The surface this binder covers on its target, a SnoaL-like domain-containing protein, centres on nonpolar strand residues, with an arginine and an aspartate-bearing loop beside them. It extends to a more polar region, where a helix presents a lysine and a tyrosine.

Target sequence: MAEPFRQYNLKSSIMKDQTKLPATISELVAAQNNYNSTAFAALFTDDAVVHDEGKQHTGIPAIRRWNEAANEKYRTKLETVHFSGDEHEGVLQVLVSGNFDGSPIRLHYNFTFEDSKIKTLKIS

Starting minibinder, 67 residues: NDGELLPAEEYEEERQQIGVRYFFLIRPVDSNSGGLSDAEVERRVAALERQMREELARLYARLLPGQ

A model of the two together, with the target as the first chain:
């Protein structure tokens, strides 16, 4: 079973329904693509932290301001590529386009969840 | 070769990886948490963008010669 079909078929039975997005993630992508920073931030817990390349944005007001500033500069849109995870944590691979040189790029949004809200987000 | 990337596919893969690297180099400067003037921020971002464009040009020449 070295051929891609046979090898990957055995493993694919373990990889459950990866194409299904949690509602919270679907709403996050929609809020980002509509540049709705209030709706974006509302998907996070009160004590949530966004880790963005050496900086931390803690709590809903800070996350909203972070998203507003990023939207003003970059006008980022997300296209979902792949999601893997469960009710507690997950990784969303996104194709990210915007007003920046090198666009588009593939990034990973790494989540943890609490009560169907985002507790942490790390972008890598 | 089903597992081997064509030169254009290899170019696109490496291009986006270069884009990711510069995305993470540029954003801390562009956020200006260090209190630089607007002109200094613009200068530093432009320098990084030029570096990225130079890397992309070298990549293009290597993988897609004659294009």
């Amino acid at each position: 079973m070295a051929e891609p079909f046979r090898q990957y078929n055995l493993k694919s039975s373990i990889m459950k329904d990866q194409t299904k997005l949690p509602a919270t993630i679907s709403e996050l992508v929609a809020a980002q693509n509509n540049y709705n920073s209030t709706a974006f931030a509302a998907l996070f817990t009160d004590d949530a932290v966004v880790h963005d390349e050496g900086k931390q944005h803690t709590g809903i007001p800070a996350i909203r301001r972070w998203n507003e500033a990023a939207n003003e500069k970059y006008r980022t849109k997300l296209e979902t590529v792949h999601f893997s995870g469960d009710e507690h944590e997950g990784v969303l691979q996104v194709l990210v386009s915007g007003n920046f040189d090198g666009s588009p790029i593939r990034l990973h949004y790494n989540f943890t969840f609490e009560d169907s809200k985002i507790k942490t987000l790390k972008i890598s | 070769n089903d597992g081997e990337l064509l030169p254009a596919e290899e170019y696109e893969e490496e291009r986006q990886q270069i884009g990711v690297r510069y995305f993470f180099l540029i954003r801390p400067v562009d956020s200006n948490s260090g209190g630089l003037s607007d002109a200094e921020v613009e200068r530093r971002v432009a320098a990084l963008e030029r570096q990225m464009r130079e890397e992309l040009a070298r990549l293009y020449a290597r993988l897609l010669p004659g294009q």

All structures and binding outcomes here are computed predictions, not measurements.

The binder's first helix makes most of the contacts. Its V20, F23 and F24 cover the patch formed by target F100, I105, L107 and I123. Earlier in that helix, E13, R15 and Q16 meet the target from G102 to R106, while further along R27 and D30 reach target D52, K73 and Y74. The second helix brings E49, M52 and R53 alongside target D101. Each design is built on and compared with the reference, the best design so far, which is initially the starting sequence.

With F24H+S33E+E54A in place, the binder is predicted to underperform the reference. F24 lies against target L107, I123 and S124, whereas histidine keeps only S124 of these and hydrogen-bonds to target E53. In the binder's loop, E33 settles against target K55, and binder position 54 stays out of the interface. Trading nonpolar packing for a polar contact is a plausible cost.

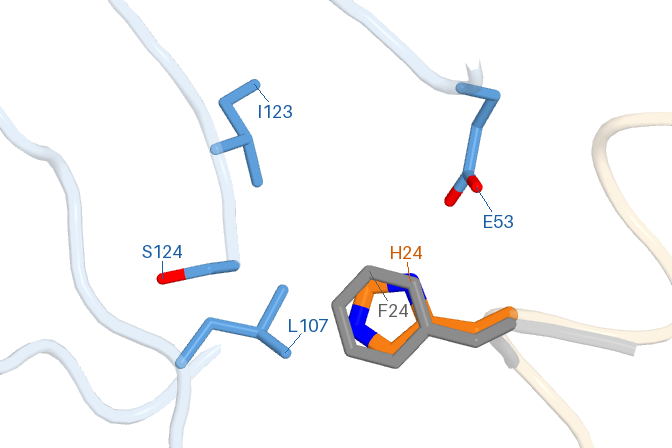
F24H near target E53, L107, I123 and S124, with the old binder laid onto the new pose, the old side chain in gray, the new in orange and target residues in blue. These views use one predicted model apiece and draw its polar contacts as dashes; the text follows the consensus of the predictions, so the two can differ.

The next design, V20A+D30A, greatly impairs predicted binding, and no reliable placement on the target emerges. In the reference, V20 touches target I105 and L107, while D30 forms a salt bridge with target K73 and a hydrogen bond with Y74. Alanine offers less nonpolar surface than valine and none of aspartate's charge, so either replacement could be responsible.

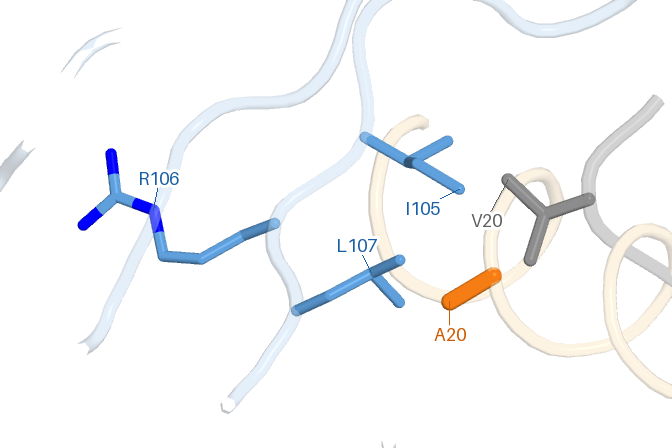
V20A beside target I105, R106 and L107.

Swap in G19W+S33D and the expected result is a far weaker binder, with no dependable bound structure. G19 only grazes target G102 and I105, as S33 does target K55. A lightly contacting glycine need not mark an empty pocket: it may sit where the helix passes close to the target, leaving too little room for tryptophan.

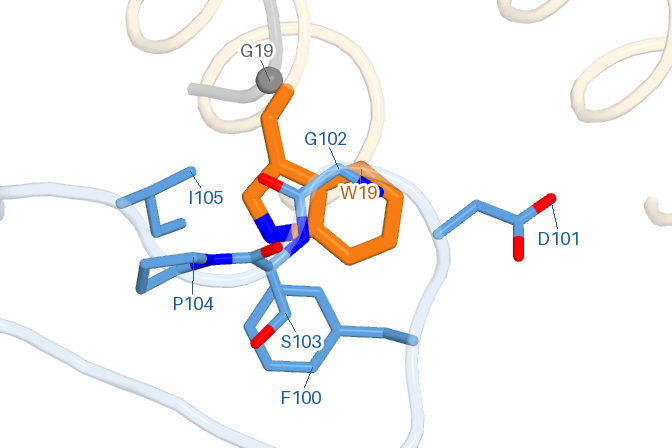
G19W laid onto the reference pose, beside target residues F100 to I105.

Against the target, E13R+R27N+S31A is predicted to perform far worse than the reference, and its position is uncertain. The replacements remove the charge pairings of E13 with target R106 and R27 with target D52, and R13 may repel R106. S31 only brushes target K55 beforehand, which makes the charge changes the likelier causes.

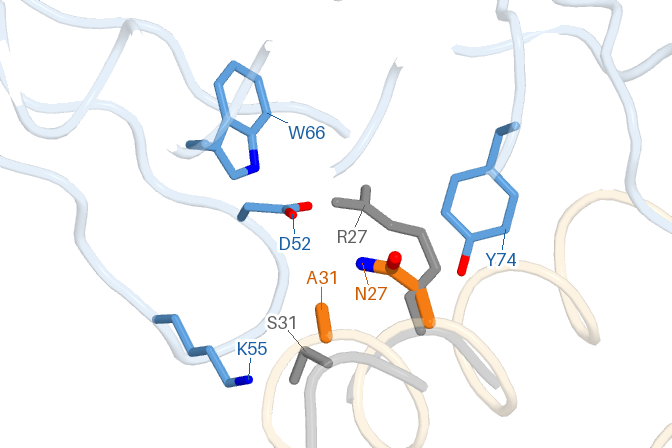
R27N and S31A laid onto the reference pose, with target D52, K55, W66 and Y74.

After Q16N+G19A+F23Y, the binder is predicted to hold the target more tightly than the reference does. N16 retains glutamine's hydrogen bond to the backbone of target R106, and Y23 covers target F100, I105 and L107 as phenylalanine does. The new methyl group of A19 rests on target G102, and binder E12 gains a salt bridge to R106. A closer fit may explain the gain, though no replacement is tested alone. This design becomes the reference.

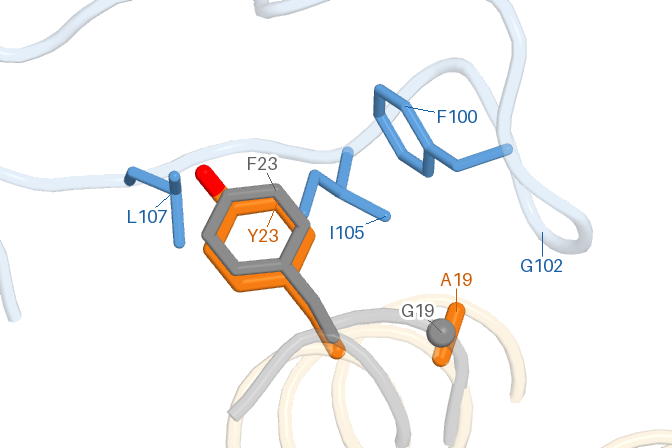
F23Y and G19A with target F100, G102, I105 and L107.

With R15Q+R53K, modelled binding falls below the reference. R15 hydrogen-bonds to the backbone of target G102 and P104, but the shorter glutamine finds no lasting contact. The binder shifts, and its E12 loses target R106. Since K53 preserves the salt bridge to target D101, position 15 is the more likely source of the loss.

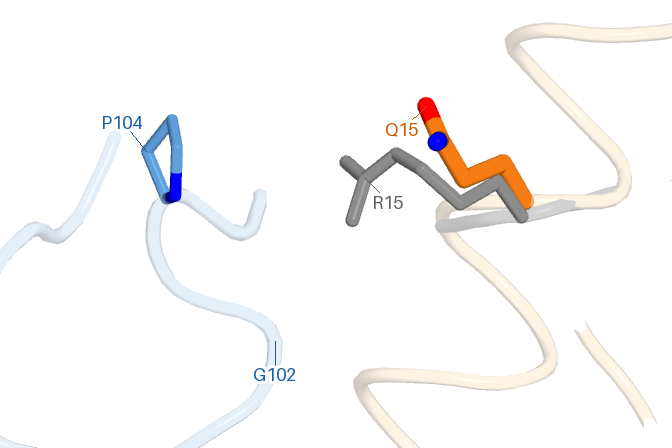
R15Q near target G102 and P104.

The pair Y23L+F24Y weakens predicted binding. Leucine at 23 still reaches target F100 but gives up I105 and L107, while tyrosine at 24 leaves target L107, I123 and S124 for E53. The binder shifts, bringing its N16 against target I105 and its R15 near the like-charged target R106. Both replacements withdraw from the nonpolar patch, which probably accounts for the decline.

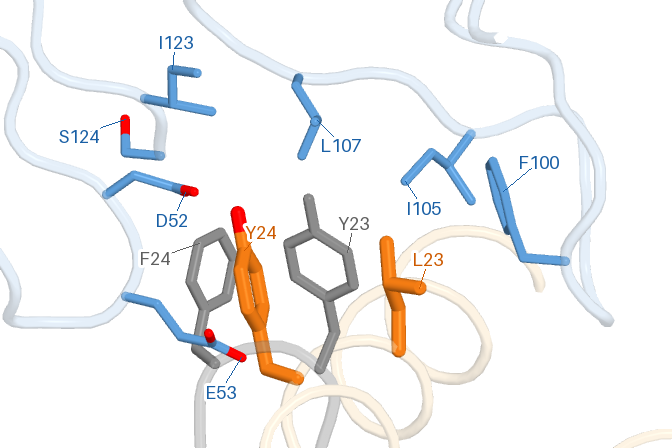
Y23L and F24Y among target E53, F100, I105, L107, I123 and S124.

Introduce E13P+A19G+D30Q and the binder comes out far weaker in the prediction, without a trustworthy pose. It gives up the acids that pair with target R106 and K73, along with the methyl that touches target G102. Proline and glycine also tend to destabilize helices, so the first helix itself may suffer.

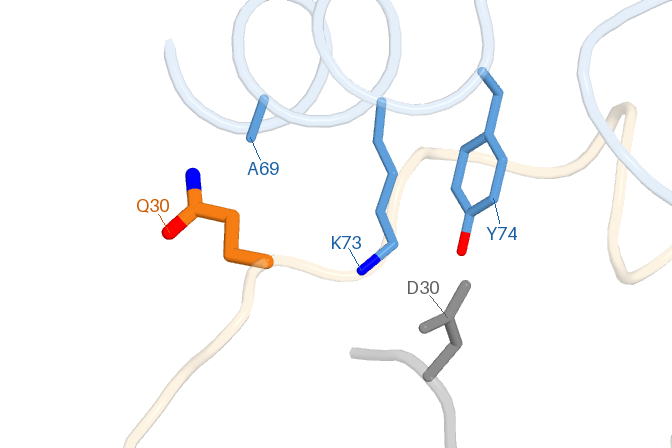
D30Q laid onto the reference pose, with target A69, K73 and Y74.

The R15K+V20S design performs worse than the reference in computed binding. Lysine keeps the positive charge but not the hydrogen bonds to the backbone of target G102 and P104, suggesting that arginine's reach and branched donor group matter. Polar S20 only skims target I105 and L107, where valine packs. Binder E12 also loses its salt bridge to target R106.

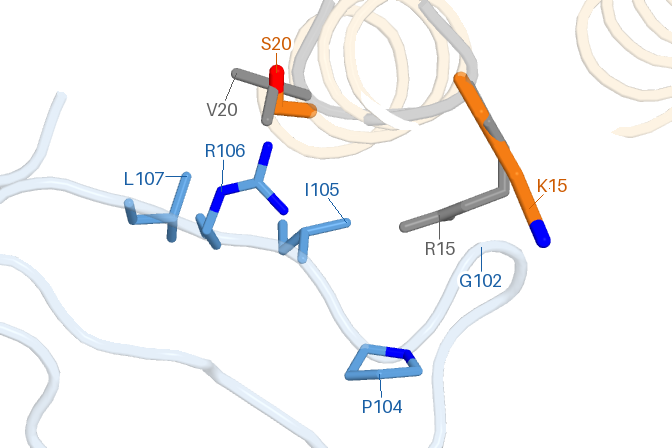
V20S and R15K with target G102, P104, I105, R106 and L107.

After E9I+S31G+E49K, the binder is expected to hold on about as tightly as the reference, which stays in place. K49 remains against target D101 and removes a close approach of like charges. However, the hydrogen bonds from E9 to target Y8 and from S31 to target E53 disappear, as does the contact of binder M52 with target G102. Gains and losses may cancel.

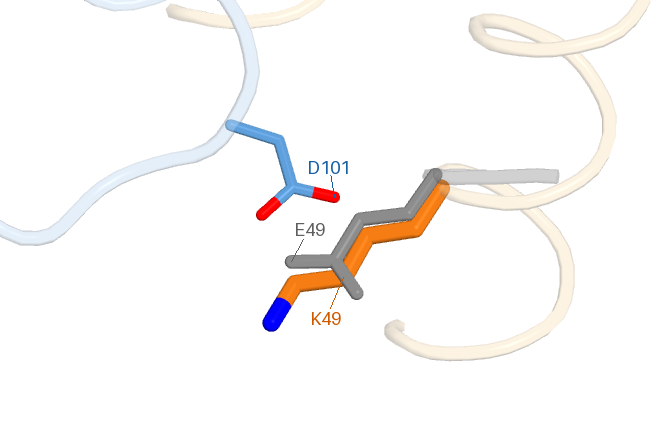
E49K beside target D101.

With P7N+D30E+E49K in place, the binder is predicted to outperform the reference. This time K49 forms a salt bridge with target D101, while binder R53 gives up its own and M52 leaves target G102. E30 keeps the hydrogen bond to target Y74 but loses aspartate's contacts with K73, and binder loop position 7 has no regular partner before or after. Turning repulsion into attraction at D101 is a reasonable explanation, although the previous design shows that E49K does not guarantee a gain. All three replacements carry forward.

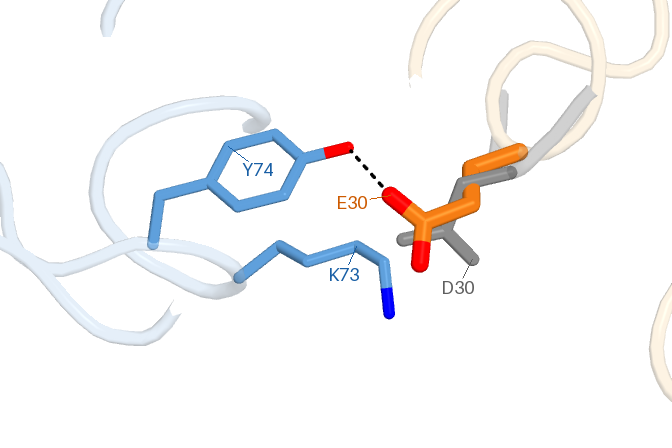
D30E with target K73 and Y74.

The combination E13D+A19T+R27Y sharply reduces predicted binding. D13 still pairs with target R106. Y27 lies against target D52 and Y74 but cannot make the salt bridge that R27 now forms with target E53. The branched T19 touches target I105 as well as G102, and binder Y23 loses target L107. Lost charge and crowding at 19 may both contribute.

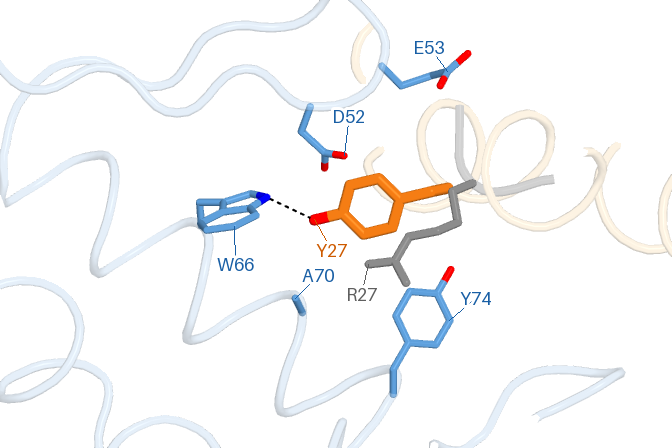
R27Y among target D52, E53, W66, A70 and Y74.

Swap in R15D+R27L+E30M and the binder ends up far weaker by prediction, with no well-defined position on the target. Aspartate cannot donate arginine's hydrogen bonds to the backbone of target G102 and P104. Leucine cannot form a salt bridge with target E53, and methionine is a poor hydrogen-bond partner for target Y74. The helix probably loses polar anchors on both sides of its nonpolar centre.

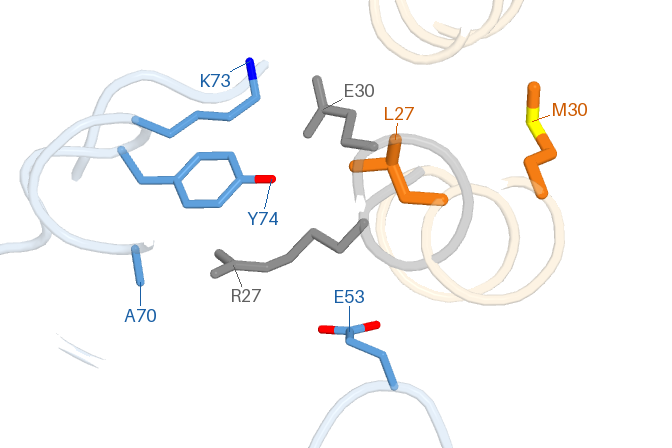
R27L and E30M laid onto the reference pose, with target E53, A70, K73 and Y74.

Against the target, F24Y+M52K is computed to do far worse than the reference. Tyrosine again abandons target L107, I123 and S124 for E53, perhaps because its hydroxyl suits that polar neighbour. K52 gains a salt bridge to target D101, but binder K49 loses its own, and R15 and A19 lose their contacts with target G102. A new salt bridge can simply displace an existing one.

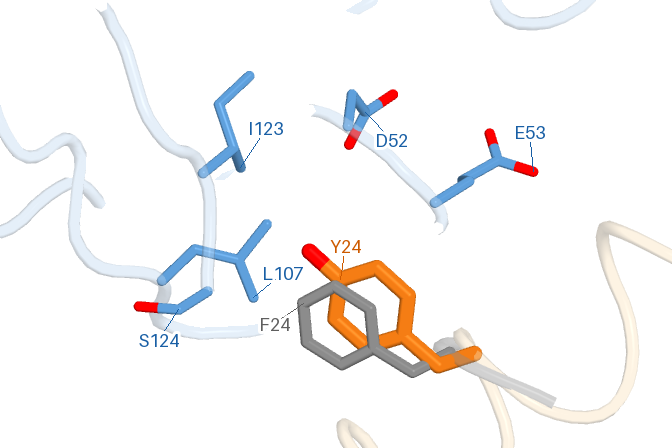
F24Y with target D52, E53, L107, I123 and S124.

After Y23F+F24L+E30I, the predicted grip is looser than that of the reference. F23 keeps the same partners as tyrosine. L24 touches target E53, I123 and S124 but misses L107, and I30 lies against target K73 and Y74 without a hydrogen bond. The salt bridges from R27 to target E53 and K49 to target D101 also vanish, and the new packing apparently does not compensate.

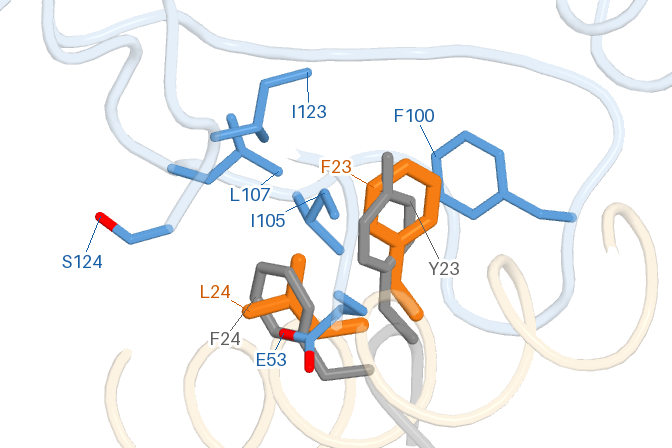
Y23F and F24L with target E53, F100, I105, L107, I123 and S124.

With M52L+R53H, the binder surpasses the reference in predicted binding. On the second helix, leucine rests against target D101 as methionine does. R53 has no persistent contact in the reference, whereas H53 hydrogen-bonds to D101. That bond plausibly supplies the gain, though leucine may also help. This design is the new reference.

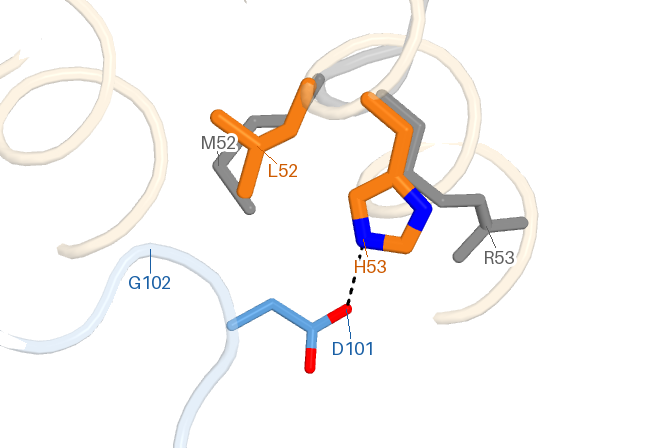
M52L and R53H beside target D101 and G102.

The replacements A19E+S31A+K49H severely impair modelled binding and leave the bound arrangement unresolved. Glutamate puts a long, charged side chain where alanine fits against target G102, probably in too tight a space. A31 also lacks the hydroxyl with which S31 now bonds to target K55, and the mostly neutral histidine is a poor substitute for lysine opposite target D101.

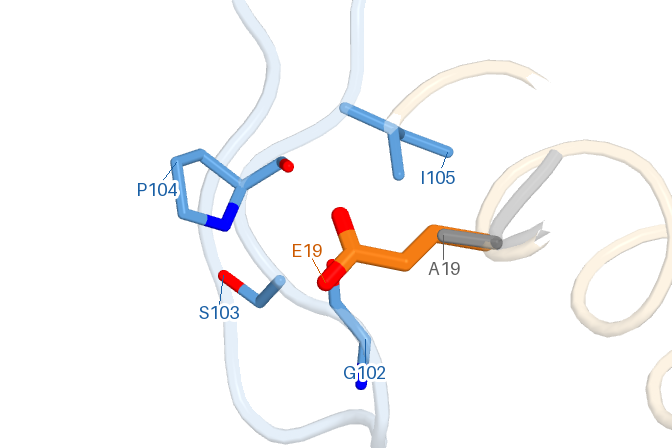
A19E laid onto the reference pose, with target G102, S103, P104 and I105.

Put in E13K+N16D+L52M and the prediction is a weaker binder. D16 keeps the hydrogen bond to the backbone of target R106, and M52 still touches target D101. What changes is the pairing with the R106 side chain: K13 makes no sustained contact, and binder E12 loses its salt bridge too. This points to the charge reversal as the likely cost.

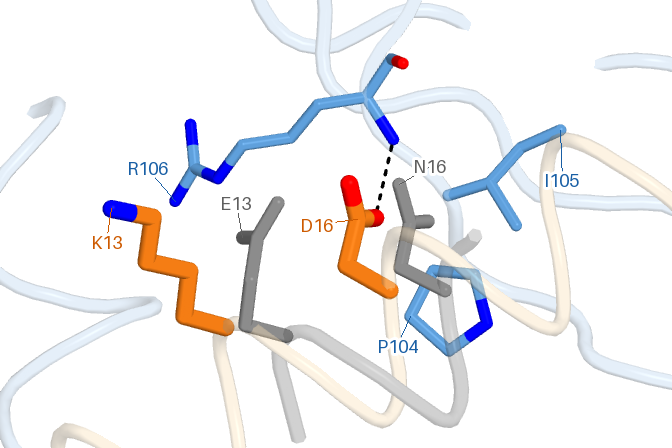
N16D and E13K with target P104, I105 and R106.

Against the target, E14Q+N16R+L52M is predicted to fare far worse than the reference. R16 loses the backbone hydrogen bond and sets a positive charge beside target R106, which also parts from binder E12. Binder position 14 stays out of contact and M52 remains on target D101, so N16R is the probable cause. A new salt bridge from R27 to target D52 does not make up the difference.

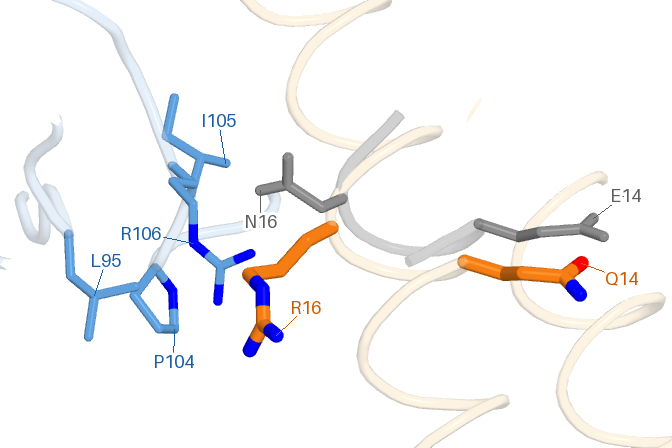
N16R and E14Q with target L95, P104, I105 and R106.

The best design overall is the one that adds M52L+R53H to the retained Q16N+G19A+F23Y and P7N+D30E+E49K. It is predicted to bind far better than the start, and its interface is modelled with confidence.

Final sequence: NDGELLNAEEYEEERNQIAVRYYFLIRPVESNSGGLSDAEVERRVAALKRQLHEELARLYARLLPGQ

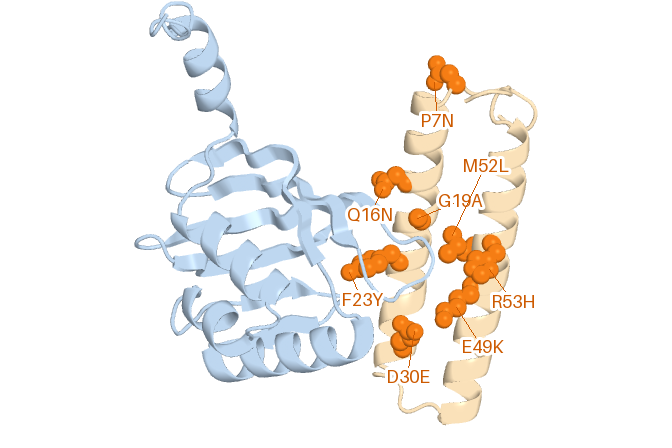
The final complex, with the target in pale blue, the binder in pale orange and side chains that differ from the start as orange spheres.

The predictions favor a helix with a nonpolar centre and polar anchors on either side, though each preference is inferred from replacements made in groups. At the centre they favor valine at binder position 20 and an aromatic ring at 23, together covering target F100, I105 and L107. Position 24 prefers phenylalanine, since histidine, tyrosine and leucine all lose target L107. Position 19 should stay small, with alanine against target G102; designs carrying threonine, glutamate or tryptophan there are predicted to bind far worse.

Around target R106, the predictions favor acids at binder positions 12 and 13, a hydrogen-bonding residue such as asparagine at 16, and arginine at 15 for the backbone of target G102 and P104. At the other end they favor arginine at 27 for target D52 or E53, and an acid at 30 for target K73 and Y74, with binder S31 reaching target K55. On the second helix, K49, L52 and H53 suit target D101. The changes to avoid are positive charge at binder positions 13 or 16, bulk at 19, smaller side chains over the nonpolar patch, and loss of the arginines at 15 and 27 or the acid at 30.